Q: The target is protein YohF from Gammaproteobacteria: MTKVAIVTASDSGIGKTTALMLAERGFDIGVTWHSDEQGARDTCREVEAQGRRAEAIHLDLSTLPQGAQAIETLIARFGRLDVLVNNAGAMTKSALPGYAI

The starting design is an antibody Fv, numbered sequentially along each chain: VH: QVQLVESGGGVVRPGRSLRLSCAASGFTFSDYIMNWVRQAPGKGLEWVAYIILDGDRKKYRDSVKGRFTISRDDSKNTLYLQMNSLRTEDTAVYYCARVPDNDRRRRRSRYALDVWGLGTTVTVSS VL: DIVMTQSPLSLSVTPGEPASISCRSSQSLDGTLGDRDLDWYLQKPGHSPQLLIYLASNRASGVPDRFSGSGSGTEYTLKISRVEAEDVGVYYCMQTRNARFTFGQGTKLEIK

Predicted complex (target, then binder):
């Protein structure tokens, strides 16, 4: 079964680089964005160019824990989650069992 | 032949418990996200819960959270719904339903319910 | 939670004539990648629901081409180009944009 990683704030910068590196390692990728929807589309296109599956969702990290529903929606779309990378710093306390890079 | 068959429904008083089972056949059960959907008499469809492939991640509608538990036993190809503290508003036909396996050549995931069981009836009354 | 509203709630159609069912959502069902997270189901009398349309416009396997789905944002439509007797039942839309999935209230289709 293909492993799944969700990388928060992966529309640009370090988050984007992390998402693309995980795709190179064989993960399907969940992308989140707050203000740069086109950046998220671009990250997803680049993940798909590697032959991996990508999904994207809007996530306002300032609205957690309510904003965590976006993460749950991505998990439901993939059917699994193996790694959660919190690039934005707002989701600092959820150590999900069985997930690691 | 893909098939889902529910069982375990019945008539119970409020506050009691029931456990529903959904027996799956004709597909690799462990590869599929599973759902429970219910329908009160003369009413519409209402999503209840899902469980994803790892079996630990679950989601419930708010009105059943804390009372119902969805689970799966992949070795038995069986989905379960443990219903505790039943209320009269839980009276319904309960269906299990399958999400199709997503084609990796597609750009977007499908989350639709492509196979439904026959339903099992739960009646909660005094 | 996203509220799904169907109209009409009941529809009587002469065989061979077209039918149209609307579904409106309280929030956009458009995904970031252009996916439209809206499905249509038919529940024939005495039967379990069956999938008709997924992602707003894609027919499920075995569904006749007289069924078509369209729409975006908050407004979606299921069309039947020529209604047949076997199309009798209750039609439901369901959103999967939000992890707590919701159905519309249903549209009963009858033959005149």
């Amino acid at each position: 079964m293909t492993k799944v990683a969700i990388v928060t704030a992966s529309d640009s910068g370090i988050g984007k680089t992390t998402a693309l590196m995980l795709a190179e390692r064989g993960f399907d990728i969940g992308v989140t964005w707050h203000s740069d929807e086109q950046g998220a589309r671009d990250t997803c296109r680049e993940v798909e160019a590697q032959g991996r599956r990508a999904e994207a969702i809007h996530l306002d990290l300032s609205t957690l824990p309510q904003g965590a529903q976006a993460i749950e929606t991505l998990i439901a779309r993939f059917g699994r989650l193996d790694v959660l990378v919190n690039n934005a710093g707002a989701m600092t306390k959820s150590a999900l069992p069985g997930y690691a890079i | 032949q893909v098939q889902l068959v529910e069982s375990g429904g019945g008539v119970v008083r409020p506050g009691r418990s029931l456990r529903l089972s959904c027996a799956a056949s004709g597909f690799t059960f462990s590869d599929y996200i599973m759902n429970w959907v219910r329908q009160a008499p003369g009413k519409g469809l209402e999503w209840v819960a899902y469980i994803i492939l790892d079996g630990d991640r679950k989601k419930y509608r708010d009105s059943v959270k804390g009372r119902f538990t969805i689970s799966r036993d992949d070795s038995k190809n069986t989905l379960y719904l443990q219903m505790n503290s039943l209320r009269t508003e839980d009276t319904a036909v309960y269906y299990c339903a399958r999400v199709p396996d997503n084609d990796r050549r597609r750009r977007r995931s499908r989350y639709a319910l492509d196979v439904w069981g026959l339903g099992t009836t739960v009646t909660v009354s005094s | 939670d996203i509220v799904m509203t169907q109209s009409p709630l009941s529809l009587s159609v002469t065989p061979g004539e077209p039918a149209s069912i609307s579904c409106r959502s309280s929030q956009s069902l458009d995904g970031t990648l252009g996916d439209r997270d809206l499905d249509w189901y038919l529940q024939k009398p005495g039967h379990s629901p069956q999938l008709l349309i997924y992602l707003a416009s894609n027919r499920a396997s075995g569904v006749p081409d007289r069924f078509s789905g369209s729409g975006s944002g908050t407004e979606y439509t299921l069309k039947i180009s020529r209604v047949e007797a076997e199309d009798v039942g209750v039609y439901y839309c369901m959103q999967t944009r939000n992890a707590r999935f919701t159905f519309g209230q249903g549209t009963k289709l009858e033959i005149k």

How does it sit on the target?

A: The structures are computed rather than measured, and every statement about binding is a prediction drawn from a modelled interface. The first two heavy-chain loops gather around target Ala76 and Gly79, while the long third loop reaches target Arg53 and Glu55. The first light-chain loop lies against target Trp33, Arg41 and Ala56 and offers acidic side chains to Arg77. The third light-chain loop meets the target helix carrying Glu72 and Thr73.

Q: What happens on changing light alanine 99 to asparagine?

A: Light Ala99, in the third loop, rests against target Glu72 and makes a backbone hydrogen bond to Thr73. The candidate ranks far worse, so the starting design remains the parent, the design that further changes build on. No reliable pose emerges. The larger side chain may be hard to accommodate in this parent, but the cause is unclear.

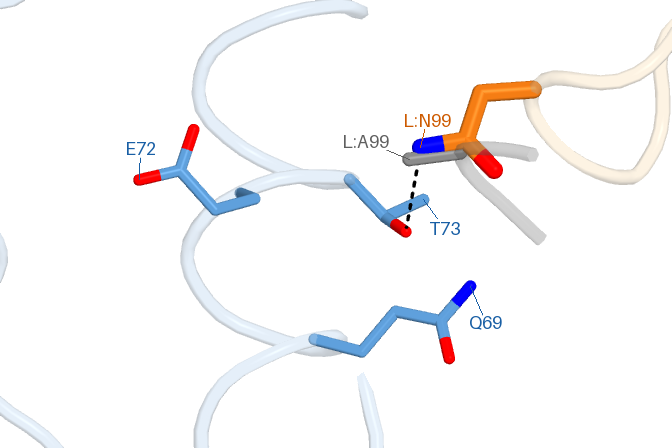
Light alanine 99 to asparagine, with the old side chain in gray, the new one in orange, and target Gln69, Glu72 and Thr73 in blue. The close-ups each come from a single predicted structure, whose polar contacts are dashed; the text counts only contacts that most of the models share.

Q: What about heavy isoleucine 52 to leucine?

A: Heavy Ile52, in the second loop, touches target Gly79 and Arg80. The modelled interaction gets stronger, and this candidate becomes the parent. Leucine keeps the Gly79 contact and trades Arg80 for Ile75 and Ala76 on the target helix. It is as large and hydrophobic as isoleucine but branches farther from the backbone, which probably suits this nonpolar patch.

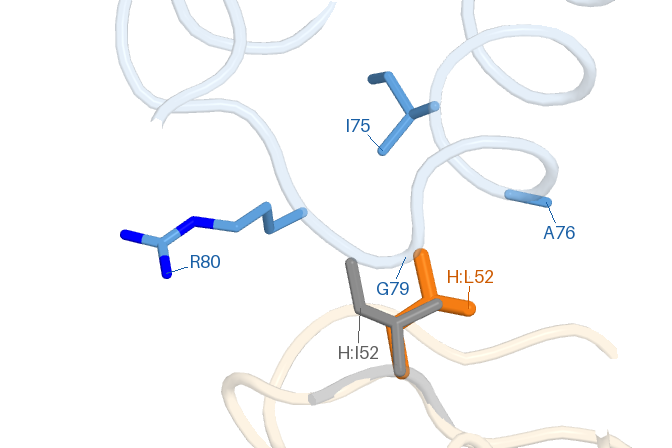
Heavy isoleucine 52 to leucine, beside target Ile75, Ala76, Gly79 and Arg80.

Q: How does heavy asparagine 102 to proline fare?

A: Heavy Asn102, in the third loop, only grazes target Arg53 and Arg77. The candidate ranks about level with the parent and is not carried forward. Proline rests on target Arg53, and heavy Arg107 gains a contact with target Gly51, but these additions apparently count for little.

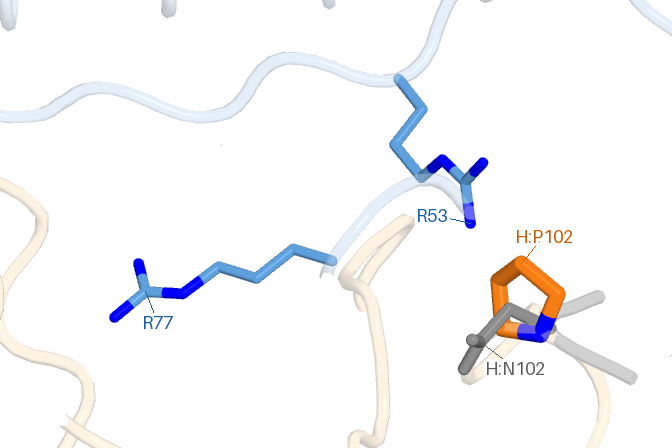
Heavy asparagine 102 to proline, near target Arg53 and Arg77.

Q: And heavy leucine 52 to serine?

A: The leucine covers target Ile75, Ala76 and Gly79. Replacing it is expected to reduce affinity sharply, so it stays. The serine candidate cannot be placed with confidence. A small polar side chain would probably leave that hydrophobic surface poorly covered.

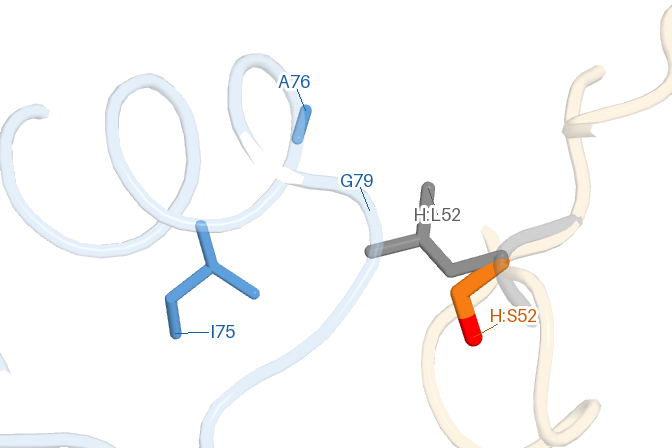
Heavy leucine 52 to serine, laid onto the parent's pose beside target Ile75, Ala76 and Gly79.

Q: What does light aspartate 35 to isoleucine do?

A: Light Asp35, in the first loop, forms a salt bridge with target Arg77. The modelled interface deteriorates badly, leaving no dependable pose, and the parent is kept. Isoleucine can neither pair with the arginine's charge nor accept its hydrogen bonds through the side chain, which may explain the loss.

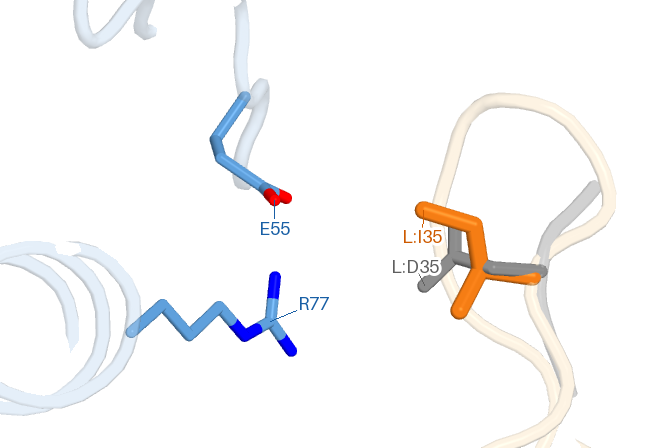
Light aspartate 35 to isoleucine, near target Glu55 and Arg77.

Q: What about heavy arginine 104 to proline?

A: In this parent, heavy Arg104 sits in the third loop without a consistent partner on the target. The change is expected neither to help nor to hurt, and arginine stays. Proline finds no lasting contact either, suggesting that this position contributes little to the interface.

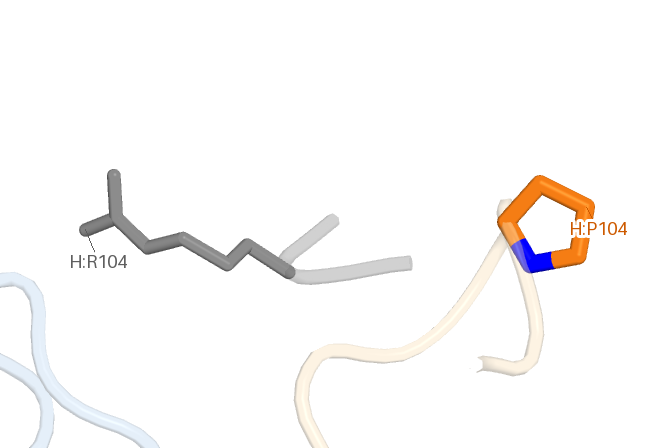
Heavy arginine 104 to proline, with the parent laid onto the new pose and no target residue near enough to draw.

Q: What happens with light alanine 99 to asparagine on the present parent?

A: Here light Ala99 just brushes target Thr73. The candidate ranks better and becomes the parent. Asparagine sits against Thr73, and light Arg97 gains a backbone hydrogen bond to target Arg77. The same change ranks far worse on the starting design, which differs only at heavy position 52. Perhaps leucine there seats the antibody on the helix in a way that leaves room for asparagine.

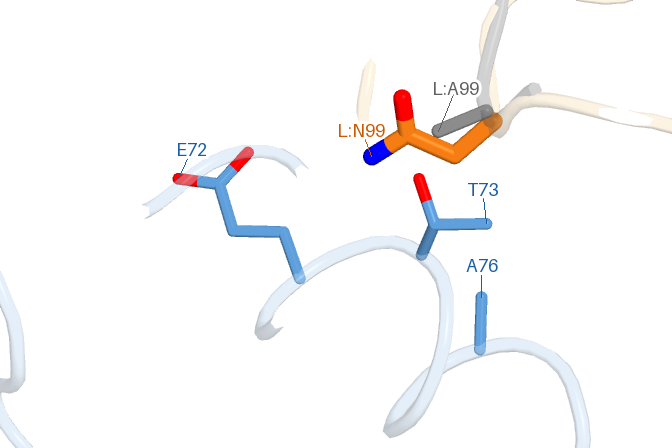
Light alanine 99 to asparagine, beside target Glu72, Thr73 and Ala76.

Q: How about light leucine 33 to valine?

A: Light Leu33, in the first loop, lies between Arg41 and Cys44 on a target helix and Glu55 and Ala56 on a target strand. With valine the modelled interaction gets much weaker, so leucine is retained. No convincing pose is found. Valine is shorter and branches next to the backbone, so it may fail to span both surfaces.

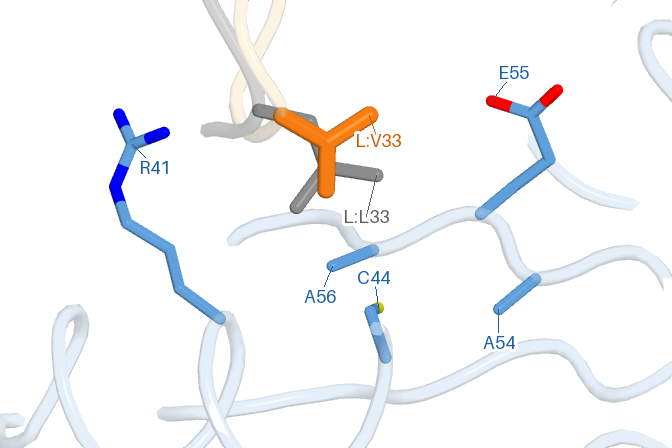
Light leucine 33 to valine, among target Arg41, Cys44, Glu55 and Ala56.

Q: What follows from heavy arginine 108 to threonine?

A: Heavy Arg108, in the third loop, makes a salt bridge with target Glu48 in this parent. The change is expected to hurt greatly and is set aside. Threonine has no stable contact, and heavy Ser109 loses its hydrogen bond to target Arg53 and its backbone bond to Glu55. Heavy Arg110 gains a salt bridge with target Glu55 but also presses against the like-charged Arg77. The loop seems to rearrange unfavorably.

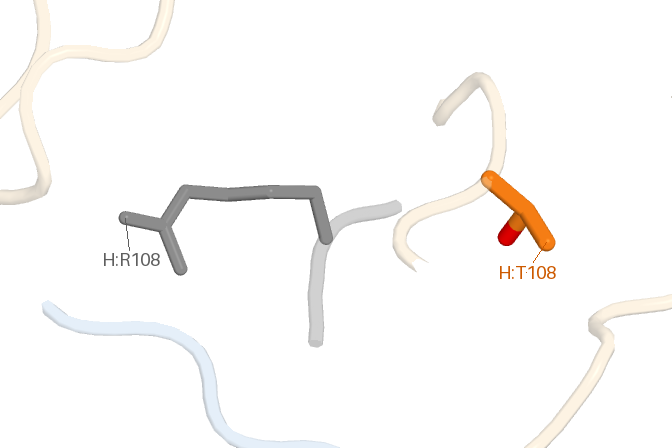
Heavy arginine 108 to threonine, with the parent laid onto the new pose and no target residue close enough to show.

Q: And light asparagine 99 to histidine?

A: Light Asn99 lies against target Thr73. Histidine ranks far worse, and asparagine stays. With no trustworthy pose, the reason is uncertain, though a rigid ring may need more room than this spot beside the helix offers.

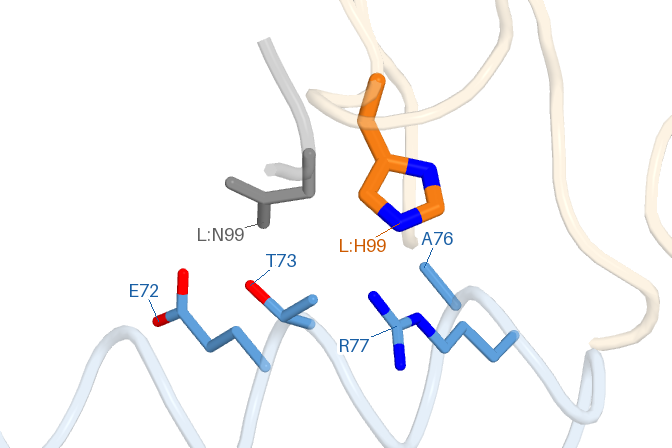
Light asparagine 99 to histidine, beside target Glu72, Thr73, Ala76 and Arg77.

Q: What does light threonine 32 to tyrosine do?

A: Light Thr32, in the first loop, hydrogen bonds to target Trp33, nestles against Trp33 and Ala56, and makes a backbone hydrogen bond to Arg41. A large reduction in affinity is expected, so the parent stands. The candidate has no well-defined pose. Tyrosine keeps a hydroxyl but carries it beyond a bulky ring, probably too far out to make the same bond.

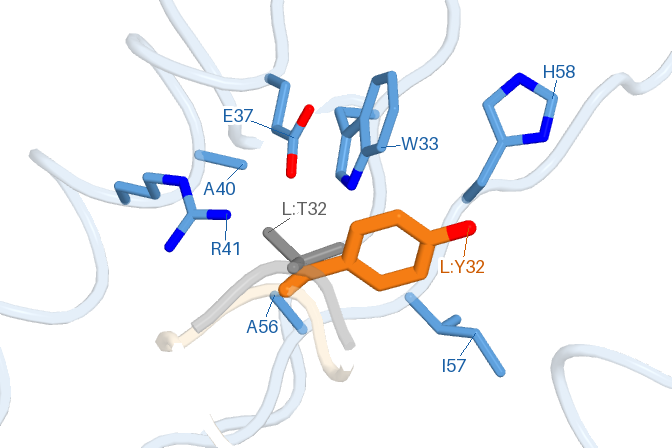
Light threonine 32 to tyrosine, with target Trp33, Arg41 and Ala56 among its neighbors.

Q: What about light threonine 32 to serine?

A: The threonine offers both a hydroxyl and a methyl group where it meets target Trp33 and Ala56. The modelled interface deteriorates severely with serine, and threonine is kept. Again the pose is uncertain. Serine preserves the hydroxyl, so the missing methyl may matter, either by filling space or by holding the hydroxyl in position.

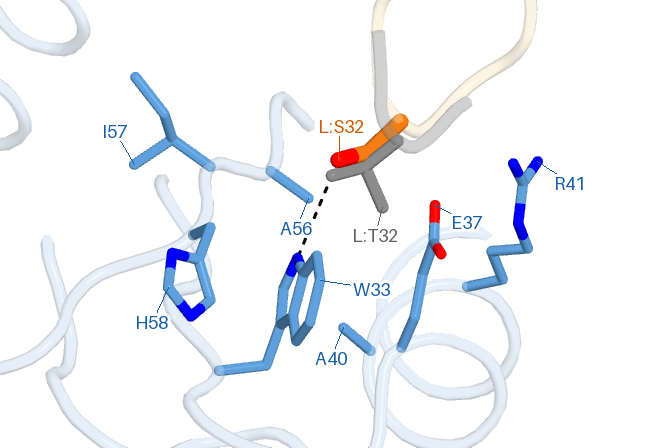
Light threonine 32 to serine, near target Trp33, Arg41 and Ala56.

Q: How does light leucine 33 to phenylalanine fare?

A: The leucine contacts target Arg41, Cys44, Glu55 and Ala56. This candidate ranks far worse and is dropped, with no secure pose to inspect. Since smaller valine and larger phenylalanine both do poorly, the site probably calls for leucine's shape as well as its hydrophobicity.

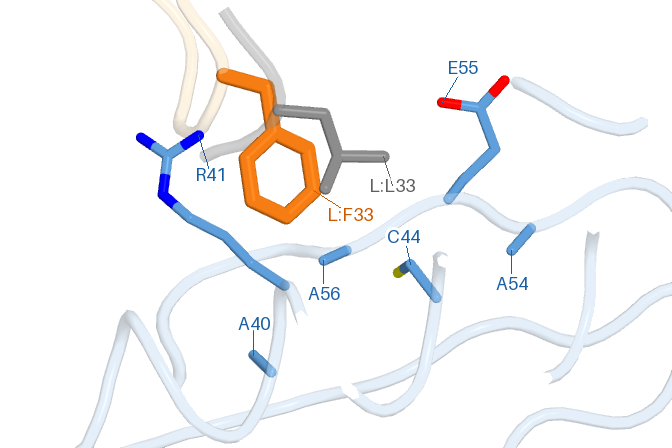
Light leucine 33 to phenylalanine, among target Arg41, Cys44, Glu55 and Ala56.

Q: And light threonine 32 to isoleucine?

A: In the parent, threonine hydrogen bonds to target Trp33 while touching Ala56. The modelled interaction becomes far weaker, so the parent is unchanged. Isoleucine yields no credible pose. It retains the branching but adds bulk and lacks the hydroxyl. Taken with serine and tyrosine, this suggests a need for a side chain that is small, branched and polar at once.

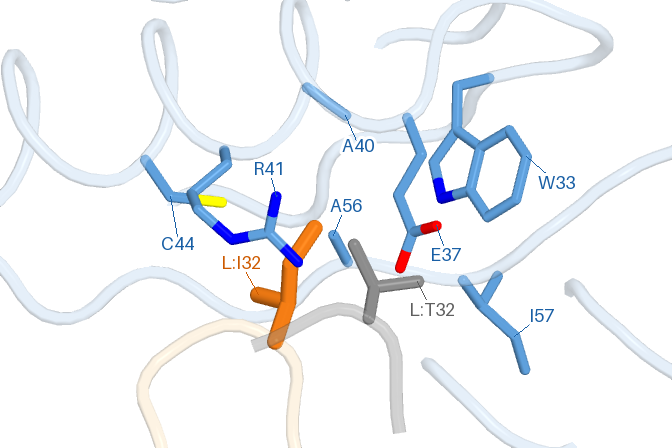
Light threonine 32 to isoleucine, near target Trp33, Arg41, Cys44 and Ala56.

Q: What happens with heavy isoleucine 33 to proline?

A: Heavy Ile33, in the first loop, leans on target Gly79. Proline is expected to hurt badly and is not adopted. The antibody's placement becomes unreliable. Glycine lets a hydrophobic side chain approach the target backbone closely, and proline may lose that contact or distort its own loop.

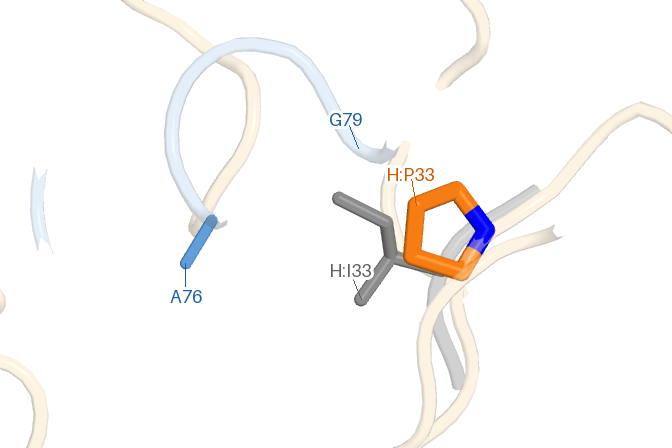
Heavy isoleucine 33 to proline, beside target Ala76 and Gly79.

Q: What about light aspartate 37 to tyrosine?

A: Light Asp37, in the first loop, forms a salt bridge with target Arg77 in the starting design but hardly reaches it in this parent. The change is expected to enhance affinity, and the candidate becomes the parent. Tyrosine lies against Arg77 and hydrogen bonds to both it and target Glu55, while light Asn99 gains a hydrogen bond to target Glu72. The longer reach and broad ring probably offer more than a marginal charge pairing.

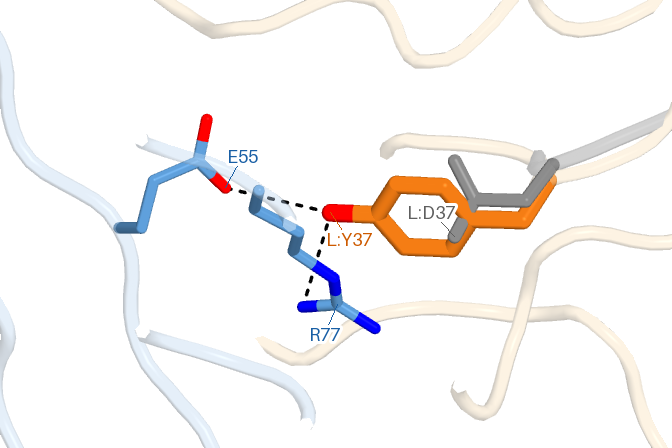
Light aspartate 37 to tyrosine, beside target Glu55 and Arg77.

Q: How does heavy serine 109 to proline fare?

A: Heavy Ser109, in the third loop, hydrogen bonds to target Arg53, Glu55 and the backbone of Arg77, and also rests against Arg77. The candidate ranks about the same, so serine stays. Proline contacts target Glu55, Arg77 and Phe78, and heavy Arg107 gains a backbone hydrogen bond to target Arg53. These gains may offset the lost polar bonds.

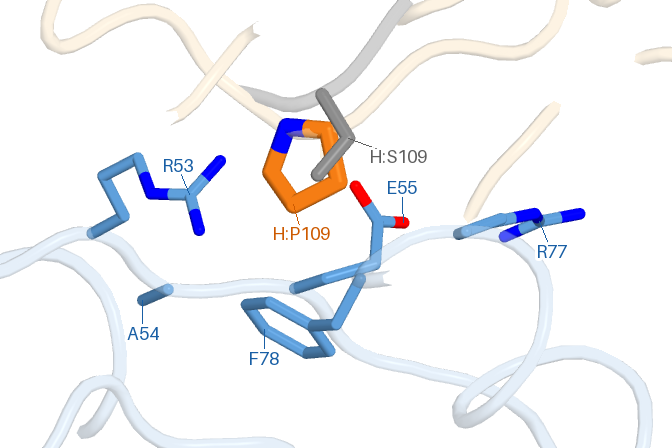
Heavy serine 109 to proline, among target Arg53, Glu55, Arg77 and Phe78.

Q: Which design ranks best overall?

A: It combines heavy isoleucine 52 to leucine, light alanine 99 to asparagine and light aspartate 37 to tyrosine. It ranks far better than the starting design, and its interface is predicted with confidence.

Its sequence is: VH: QVQLVESGGGVVRPGRSLRLSCAASGFTFSDYIMNWVRQAPGKGLEWVAYILLDGDRKKYRDSVKGRFTISRDDSKNTLYLQMNSLRTEDTAVYYCARVPDNDRRRRRSRYALDVWGLGTTVTVSS VL: DIVMTQSPLSLSVTPGEPASISCRSSQSLDGTLGDRYLDWYLQKPGHSPQLLIYLASNRASGVPDRFSGSGSGTEYTLKISRVEAEDVGVYYCMQTRNNRFTFGQGTKLEIK

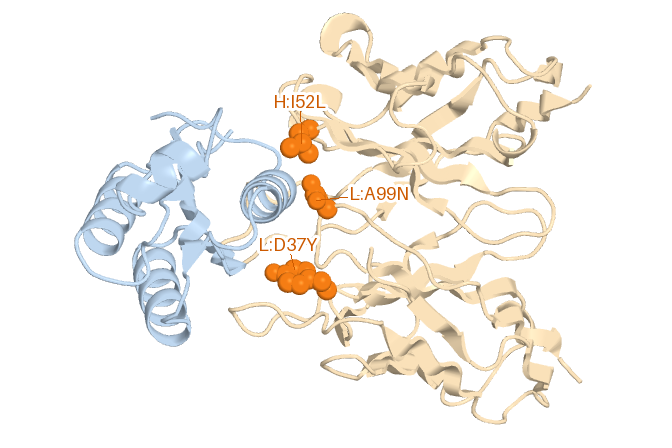
The whole final complex, with the target in pale blue, the binder in pale orange and the side chains that differ from the start as orange spheres.

Q: What does this target want from a binder?

A: The predictions favor close hydrophobic cover over target Ile75, Ala76 and Gly79, supplied by heavy Leu52 with heavy Ile33 alongside. Around target Trp33, Arg41 and Ala56, they favor the small, branched, polar light Thr32 and the aliphatic light Leu33. Target Glu55 and Arg77 suit an aromatic side chain that can hydrogen bond, as light Tyr37 does. Target Glu72 and Thr73 suit the modest amide of light Asn99, though its benefit appears only with heavy Leu52 present.

They also favor keeping light Asp35 and heavy Arg108, with the caveat that neither holds its earlier salt bridge in the best design, where Asp35 sits near the like-charged target Glu55. Proline is tolerated without clear gain at heavy positions 102, 104 and 109. The predictions argue against resizing light Thr32 or Leu33, and against histidine at light 99, serine at heavy 52 and proline at heavy 33.